Reading mutations in a minibinder against a Chryseobacterium protein

The target is a pyrroline-5-carboxylate reductase catalytic N-terminal domain-containing protein from Chryseobacterium: MIENAVKQSDVIIIATPPTAILEIIEKMGDVSGKVIIDATNSIGKNPEPYQTVYHVLSDKTDAEIVKCFNTTGFENMLNPIYNGEAIDMFMAGESEEAKAIALQLSTDAGFGSCIDFGKSDKVELLEKFALSWINLAIMQGHGRNLAFKVVRR

The starting design is a 69-residue minibinder: MSEYAVENLRSLREARSGEAEAYRFRRADGLRVVFVIYSDDPEVREQGRALYRALVRRAERAAEREARR

The predicted pose of the binder on its target:
Amino acid sequence: MIENAVKQSDVIIIATPPTAILEIIEKMGDVSGKVIIDATNSIGKNPEPYQTVYHVLSDKTDAEIVKCFNTTGFENMLNPIYNGEAIDMFMAGESEEAKAIALQLSTDAGFGSCIDFGKSDKVELLEKFALSWINLAIMQGHGRNLAFKVVRR
Amino acid sequence: MSEYAVENLRSLREARSGEAEAYRFRRADGLRVVFVIYSDDPEVREQGRALYRALVRRAERAAEREARR
């Protein structure tokens, strides 16, 4: 079932528990030439021996991989506008093709931009950045109507 | 057209907590996207569904404008 849906697609967005990723990869079948967007966070539940789902996908598949859509809550996915301004999405990975797709989908969803965090060595940093949102919104009780935007002069 | 299909997928991993979900849509430029959402965590499921809804609504509105040209 998943294999047929994947076969008919160009882009796959994965939102699974990190520990299920090997089963998901097997069920997806052939992903050569496709783009996979890793929207997961592996904080406290990494898919050993890998640190993140991104690293599993990069090692186990021939797809073009980008980590994206992991940095905010569902309220912000539905409405990314704060005080008339769109907040930012963020991405990391080695594939420029996958990053171009992540940017386009971020714009489609209403984000102001999709900011490039760097390459594969920044994937864990991007997950720590996502943990910062969880910490502020949830653990420190500031509320889920909170988000990040890079401001420049 | 019904290019924006929702499929519910079951897997053995879901037996104790829920179903794997696959949501498909096609952008106006023809790019075909599938969301694979599977988690015991309702937060993960809700985030995936929210992003899917945001993208589908954008694509449906674009397709409607193009059909009227």

The binder's second strand pairs with the target's strand at Val11 to Ile14. Its second helix lies across target Phe69, Phe74, Met77, Leu78 and Leu105 to Ala109. All structures and outcomes here are computed predictions, not measurements. Each round mutates the running best, initially the starting design, and is compared with it.

What is the expected outcome of p.Gly30Asn with p.Leu51Ile? Binding is likely impaired. Binder residue 30 only grazes target Asp10 either way, and Ile51 still meets target Phe69 and Met77, but binder Gln47 loses its packing against target Phe74. Isoleucine branches close to the backbone and may fit this helix less well, though neither mutation is tested alone.

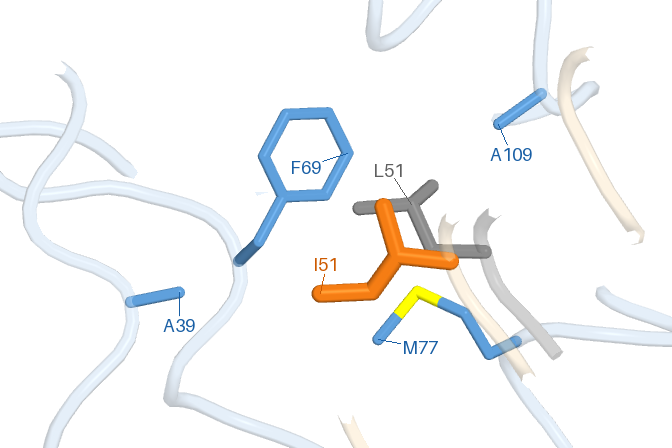
Position 51 in p.Leu51Ile near target Phe69 and Met77, with the old side chain gray, the new one orange and target residues blue. In every panel, a dashed line is a polar contact in that particular model; the discussion ignores those that don't recur across predictions.

How do p.Leu12Arg and p.Arg13Asp affect affinity? No discernible effect is predicted. Both sit in the binder's first helix without lasting target contact, before or after, which probably explains why new charges are tolerated.

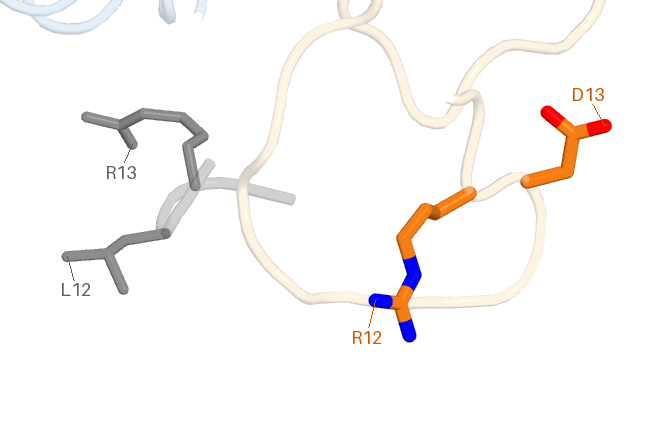
The p.Leu12Arg and p.Arg13Asp sites, old binder overlaid on the new pose, with no target residue close enough to draw.

Do p.Ser11Lys, p.Leu31Pro and p.Ile37Val make the association less stable? Yes, it is predicted to weaken. Binder Leu31 rests against target Asp10, Val11 and Ile101, while proline keeps only Val11. Proline also suits strands poorly, making it the likeliest cause. Binder residue 11 stays off the target, residue 37 remains marginal, and Leu51 trades target Met77 for Ile13.

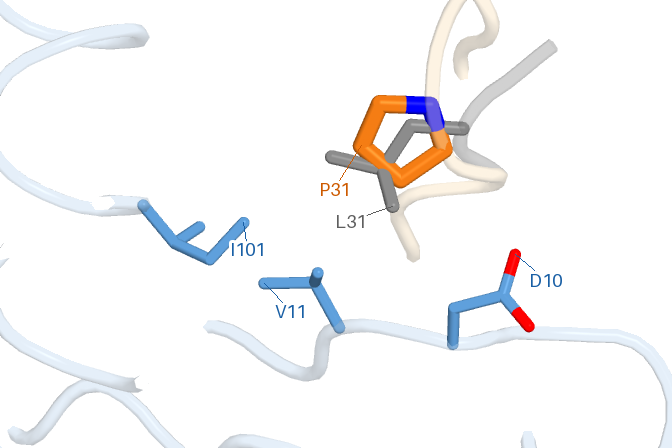
The p.Leu31Pro site with target Asp10, Val11 and Ile101.

How do p.Ser11Asp and p.Ser39Leu change binding? They leave predicted binding as it is. Binder Asp11 gains contact with target Ile2, and binder Leu9 with target Ala5, while loop residue 39 leaves target Pro17. These peripheral changes may cancel or simply matter little.

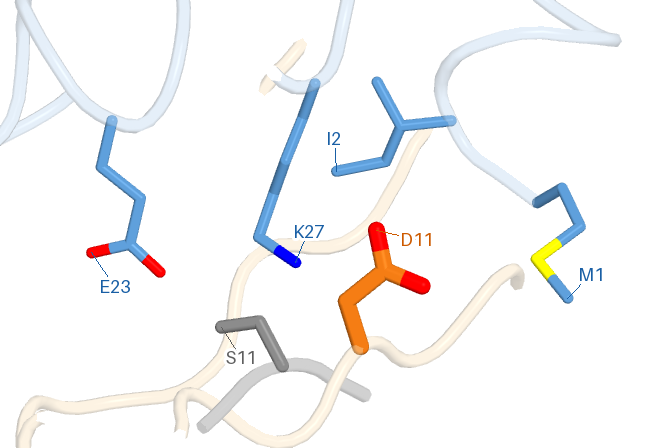
The p.Ser11Asp site with target Met1, Ile2, Glu23 and Lys27.

Is the variant with p.Glu46Asp and p.Arg53Lys a poorer binder? No, it is predicted to be equivalent. Both mutations preserve charge in the second helix. Binder residue 46 still touches target Phe74, and residue 53 still just brushes target Leu78. A new hydrogen bond from binder Arg27 to target Gln104 brings no evident benefit.

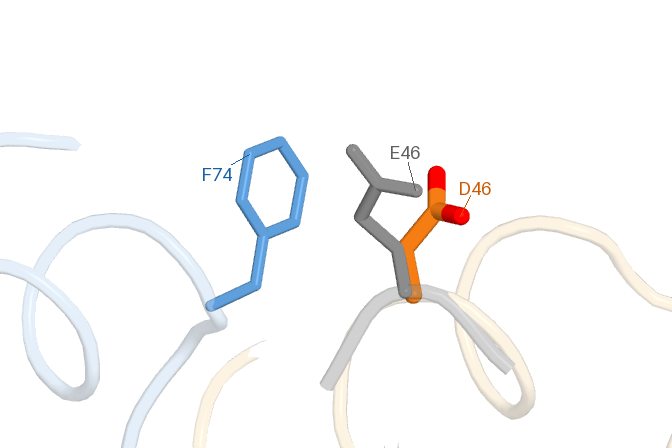
The p.Glu46Asp site beside target Phe74.

Does binding improve with p.Arg27Phe and p.Glu46Ile? No, predicted binding declines. In the binder's first strand, Arg27 lies against target Gln104 and forms a salt bridge with Asp108. Phenylalanine gives up both and meets target Leu105 instead. Binder Ile46 keeps target Phe74, but the salt bridge from binder Glu43 to target Arg144 disappears. Losing these charge pairs plausibly outweighs the added hydrophobic contact.

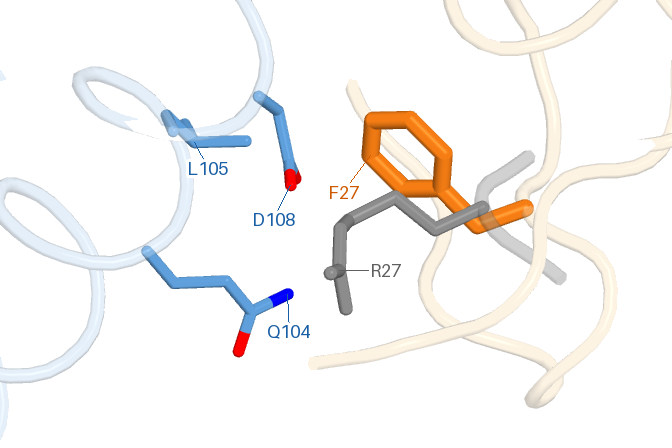
The p.Arg27Phe site with target Gln104, Leu105 and Asp108.

What outcome is expected from p.Glu7Phe and p.Arg13Phe? Binding is likely impaired. Neither first-helix position holds a target contact before or after, yet the pose shifts. Binder Ala20 and Ala22 reach target Ile2, while binder Gln47 slips off target Gly73. These contacts do not clearly explain the decline.

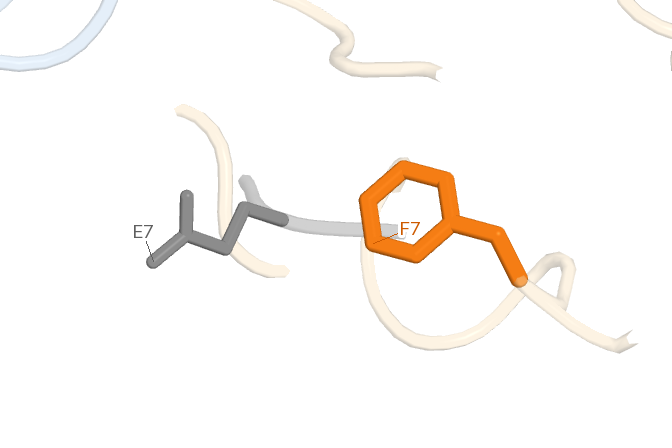
The p.Glu7Phe site, old binder overlaid on the new pose, with no target residue near enough to show.

What do p.Ala22Pro and p.Arg58His do to affinity? Predicted affinity increases. Binder Arg58, in the second helix, touches target Asp108 and hydrogen bonds to the backbone of Thr107. The shorter histidine keeps that packing and bonds instead to Asp108's side chain and backbone, which may anchor the helix better. Binder residue 22 loses a faint contact with target Ala5, although proline could help by stiffening the chain. Both mutations are carried forward.

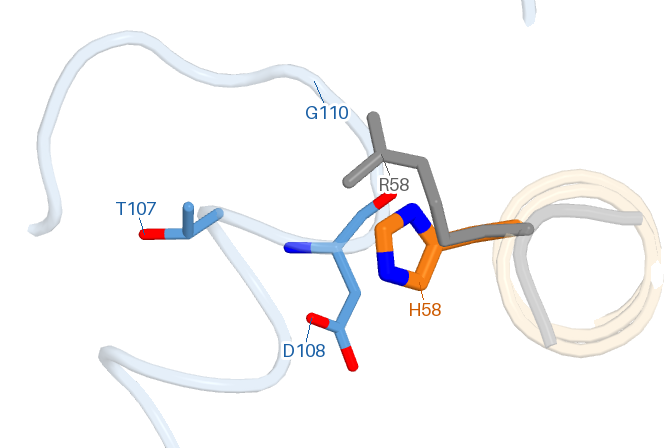
The p.Arg58His site with target Thr107, Asp108 and Gly110.

Do p.Arg27His, p.Phe35Ile and p.Leu55Asp destabilize the association? Yes, it is predicted to be far less stable. No reliable pose emerges, so only the old contacts offer clues. Binder Arg27 pairs with target Asp108, Phe35 covers target Ile13, and Leu55 nestles against target Leu105, Asp108 and Ala109. Aspartate at 55 would put a negative charge beside hydrophobic groups and another acid, a plausible cause among several.

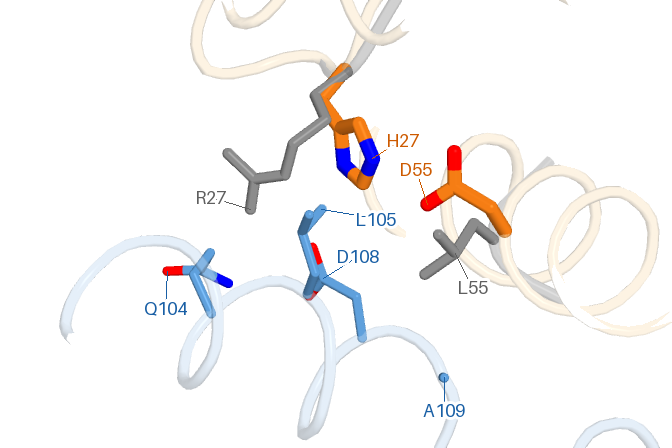
The p.Arg27His and p.Leu55Asp sites with target Gln104, Leu105, Asp108 and Ala109.

How is binding changed by p.Arg32His, p.Glu43Lys and p.Ala54Leu? They sharply erode predicted binding, and the binder's placement becomes uncertain. Binder Arg32 normally hydrogen bonds to the backbone of target Gln8 and forms a salt bridge with Asp10, which a shorter, mostly neutral histidine may not reproduce. Binder Lys43 would repel target Arg144, and Leu54 might crowd target Ala109. Their effects cannot be separated.

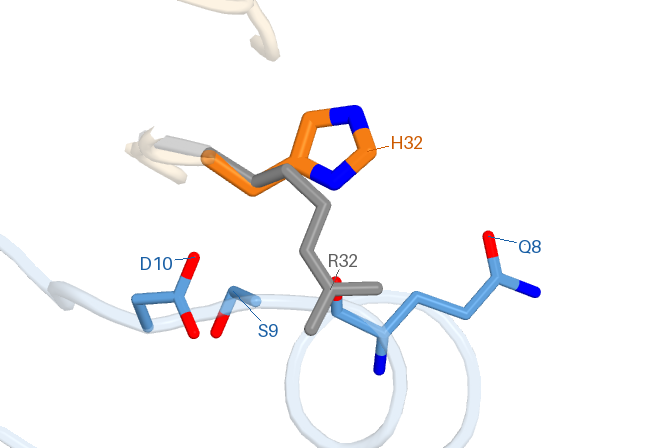
The p.Arg32His site with target Gln8, Ser9 and Asp10.

Do p.Ala50Tyr and p.His58Lys make a poorer binder? Yes, a far poorer one is predicted. Binder Tyr50 meets the same target residues as alanine, Phe74, Met77 and Leu78, so its bulk adds no partners. Lys58 still touches target Asp108 but loses histidine's hydrogen bonds. Binder Gln47 also loses its bond to target Phe74's backbone, suggesting a disturbed helix.

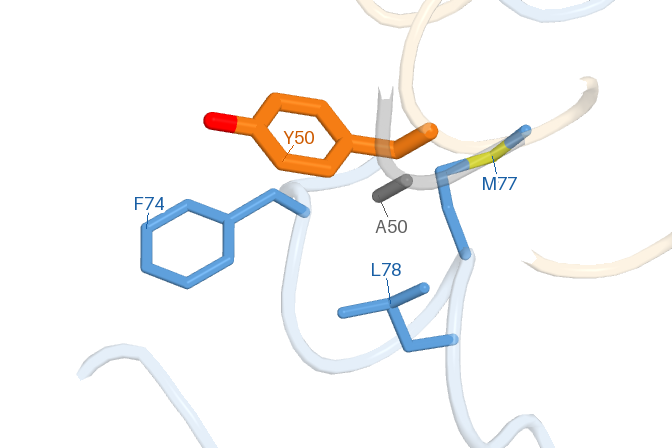
The p.Ala50Tyr site with target Phe74, Met77 and Leu78.

Does the version with p.Arg24Ile and p.Ala50Trp bind better? No, predicted binding falls steeply. Binder Ile24 keeps target Ala5 but cannot make arginine's hydrogen bond to Gln8. Binder Trp50 loses target Met77, Glu46 leaves target Phe74, and Glu43 loses its salt bridge. Together with the tyrosine variant, this suggests little room at position 50, although both rings arrive with another mutation.

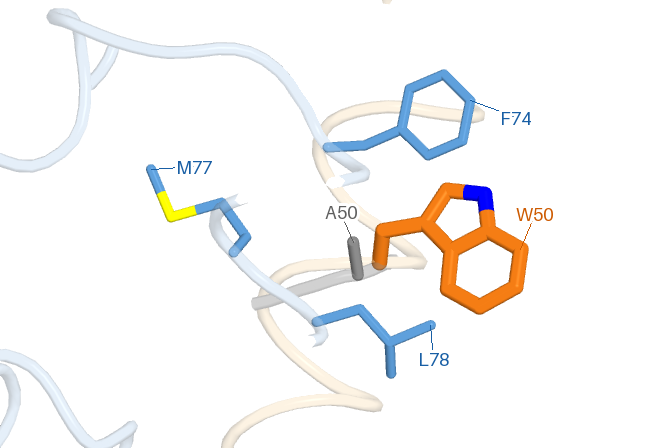
The p.Ala50Trp site with target Phe74, Met77 and Leu78.

What can be expected of p.Gln47Glu, p.Leu51Tyr and p.Leu55Val? Binding is likely much impaired, with no dependable pose. Binder Gln47 hydrogen bonds to the backbone at target Thr72 and Phe74, and glutamate lacks its amide donor. At binder position 51, tyrosine may crowd target Phe69 and Met77, while at 55 valine may fall short of target Leu105. Any of these could unseat the helix.

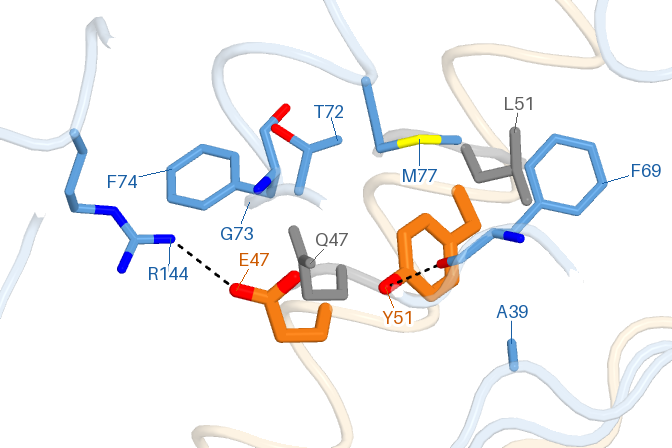
The p.Gln47Glu and p.Leu51Tyr sites with target Phe69, Thr72, Gly73, Phe74 and Met77.

What effect do p.Phe35Val, p.Val36Ile and p.Tyr38Asn have on affinity? It is predicted to increase. Binder Val35 still covers target Ile13. Ile36 preserves the strand pairing and its contacts with target Ile2 and Ile24, exchanging Ile14 for Ile12 and Met28. Asn38 only skims the target, giving up Tyr38's packing and backbone bond to target Ala15. Binder Pro22 now reaches target Ile2, and Leu51 reaches target Ile13. Better hydrophobic fit around the strand may explain the gain, though no single mutation can claim it. All three are carried forward.

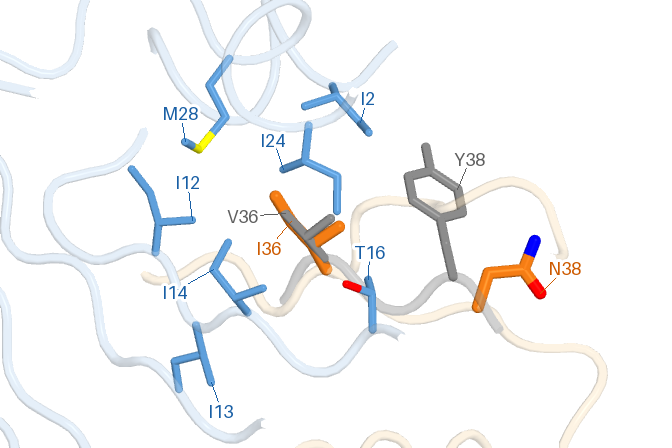
The p.Val36Ile and p.Tyr38Asn sites with target Ile2, Ile12, Thr16, Ile24 and Met28.

Do p.Val6Glu, p.Pro22Ala and p.Leu31Arg loosen the association? Yes, predicted stability drops. Binder residue 6 stays away from the target. Ala22 loses proline's packing against target Ile2 and scarcely reaches Ala5. Arg31 abandons target Asp10 and Val11 for Ile101. Either loss could matter, and both replacements tried for Leu31 accompany a decline.

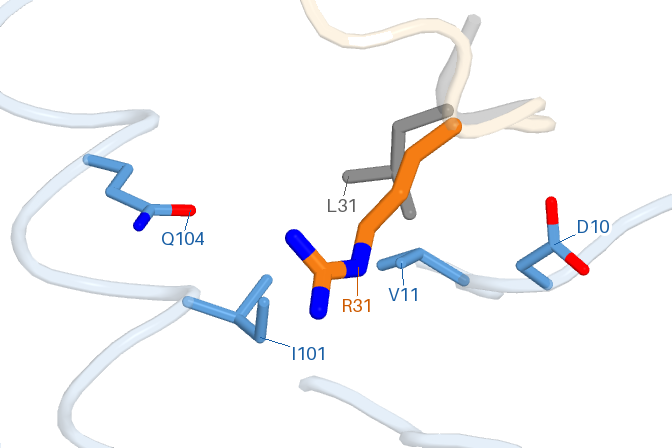
The p.Leu31Arg site with target Asp10, Val11, Ile101 and Gln104.

What do p.Ala20Leu and p.Val44Ile do to binding? They leave it about the same in the prediction. Binder Leu20, in a loop, extends from target Ile24 to Ile2, Thr16 and Glu23. Binder Ile44 adds target Pro17 to Thr16, but Ile36 loses target Met28. Extra contact at the rim apparently brings no net gain.

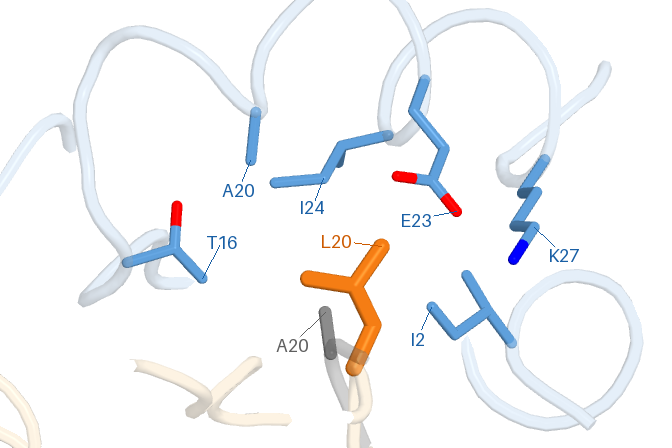
The p.Ala20Leu site with target Ile2, Thr16, Glu23 and Ile24.

The overall best carries p.Ala22Pro, p.Phe35Val, p.Val36Ile, p.Tyr38Asn and p.Arg58His, and is predicted to bind far better than the start, with a confidently modelled interface: MSEYAVENLRSLREARSGEAEPYRFRRADGLRVVVIINSDDPEVREQGRALYRALVRHAERAAEREARR

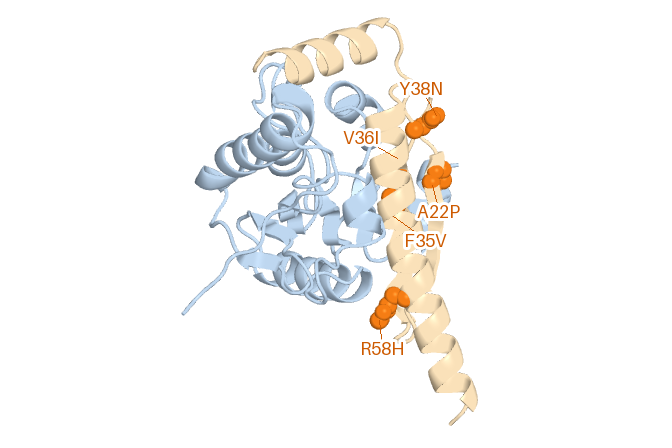
The final complex, target pale blue and binder pale orange, with side chains that differ from the start as orange spheres.

For this target, the predictions favor a binder strand paired along target Asp10 to Ala15, with Leu31, valines at 33 to 35 and Ile36 supplying aliphatic packing, and Pro22 against target Ile2. On the binder's second helix, they favor small alanines at 50 and 54, leucines at 51 and 55, and an amide at 47 for the target backbone. Around this core, they favor binder Arg24 at target Gln8, Arg32 at Asp10, Glu43 at Arg144, and Arg27 and His58 at Asp108.

They weigh against large rings at binder positions 50 and 51, an acid at 47 or 55, proline or arginine at 31, and giving up charge pairs. Because the mutations come in groups, each preference for an individual residue remains an inference.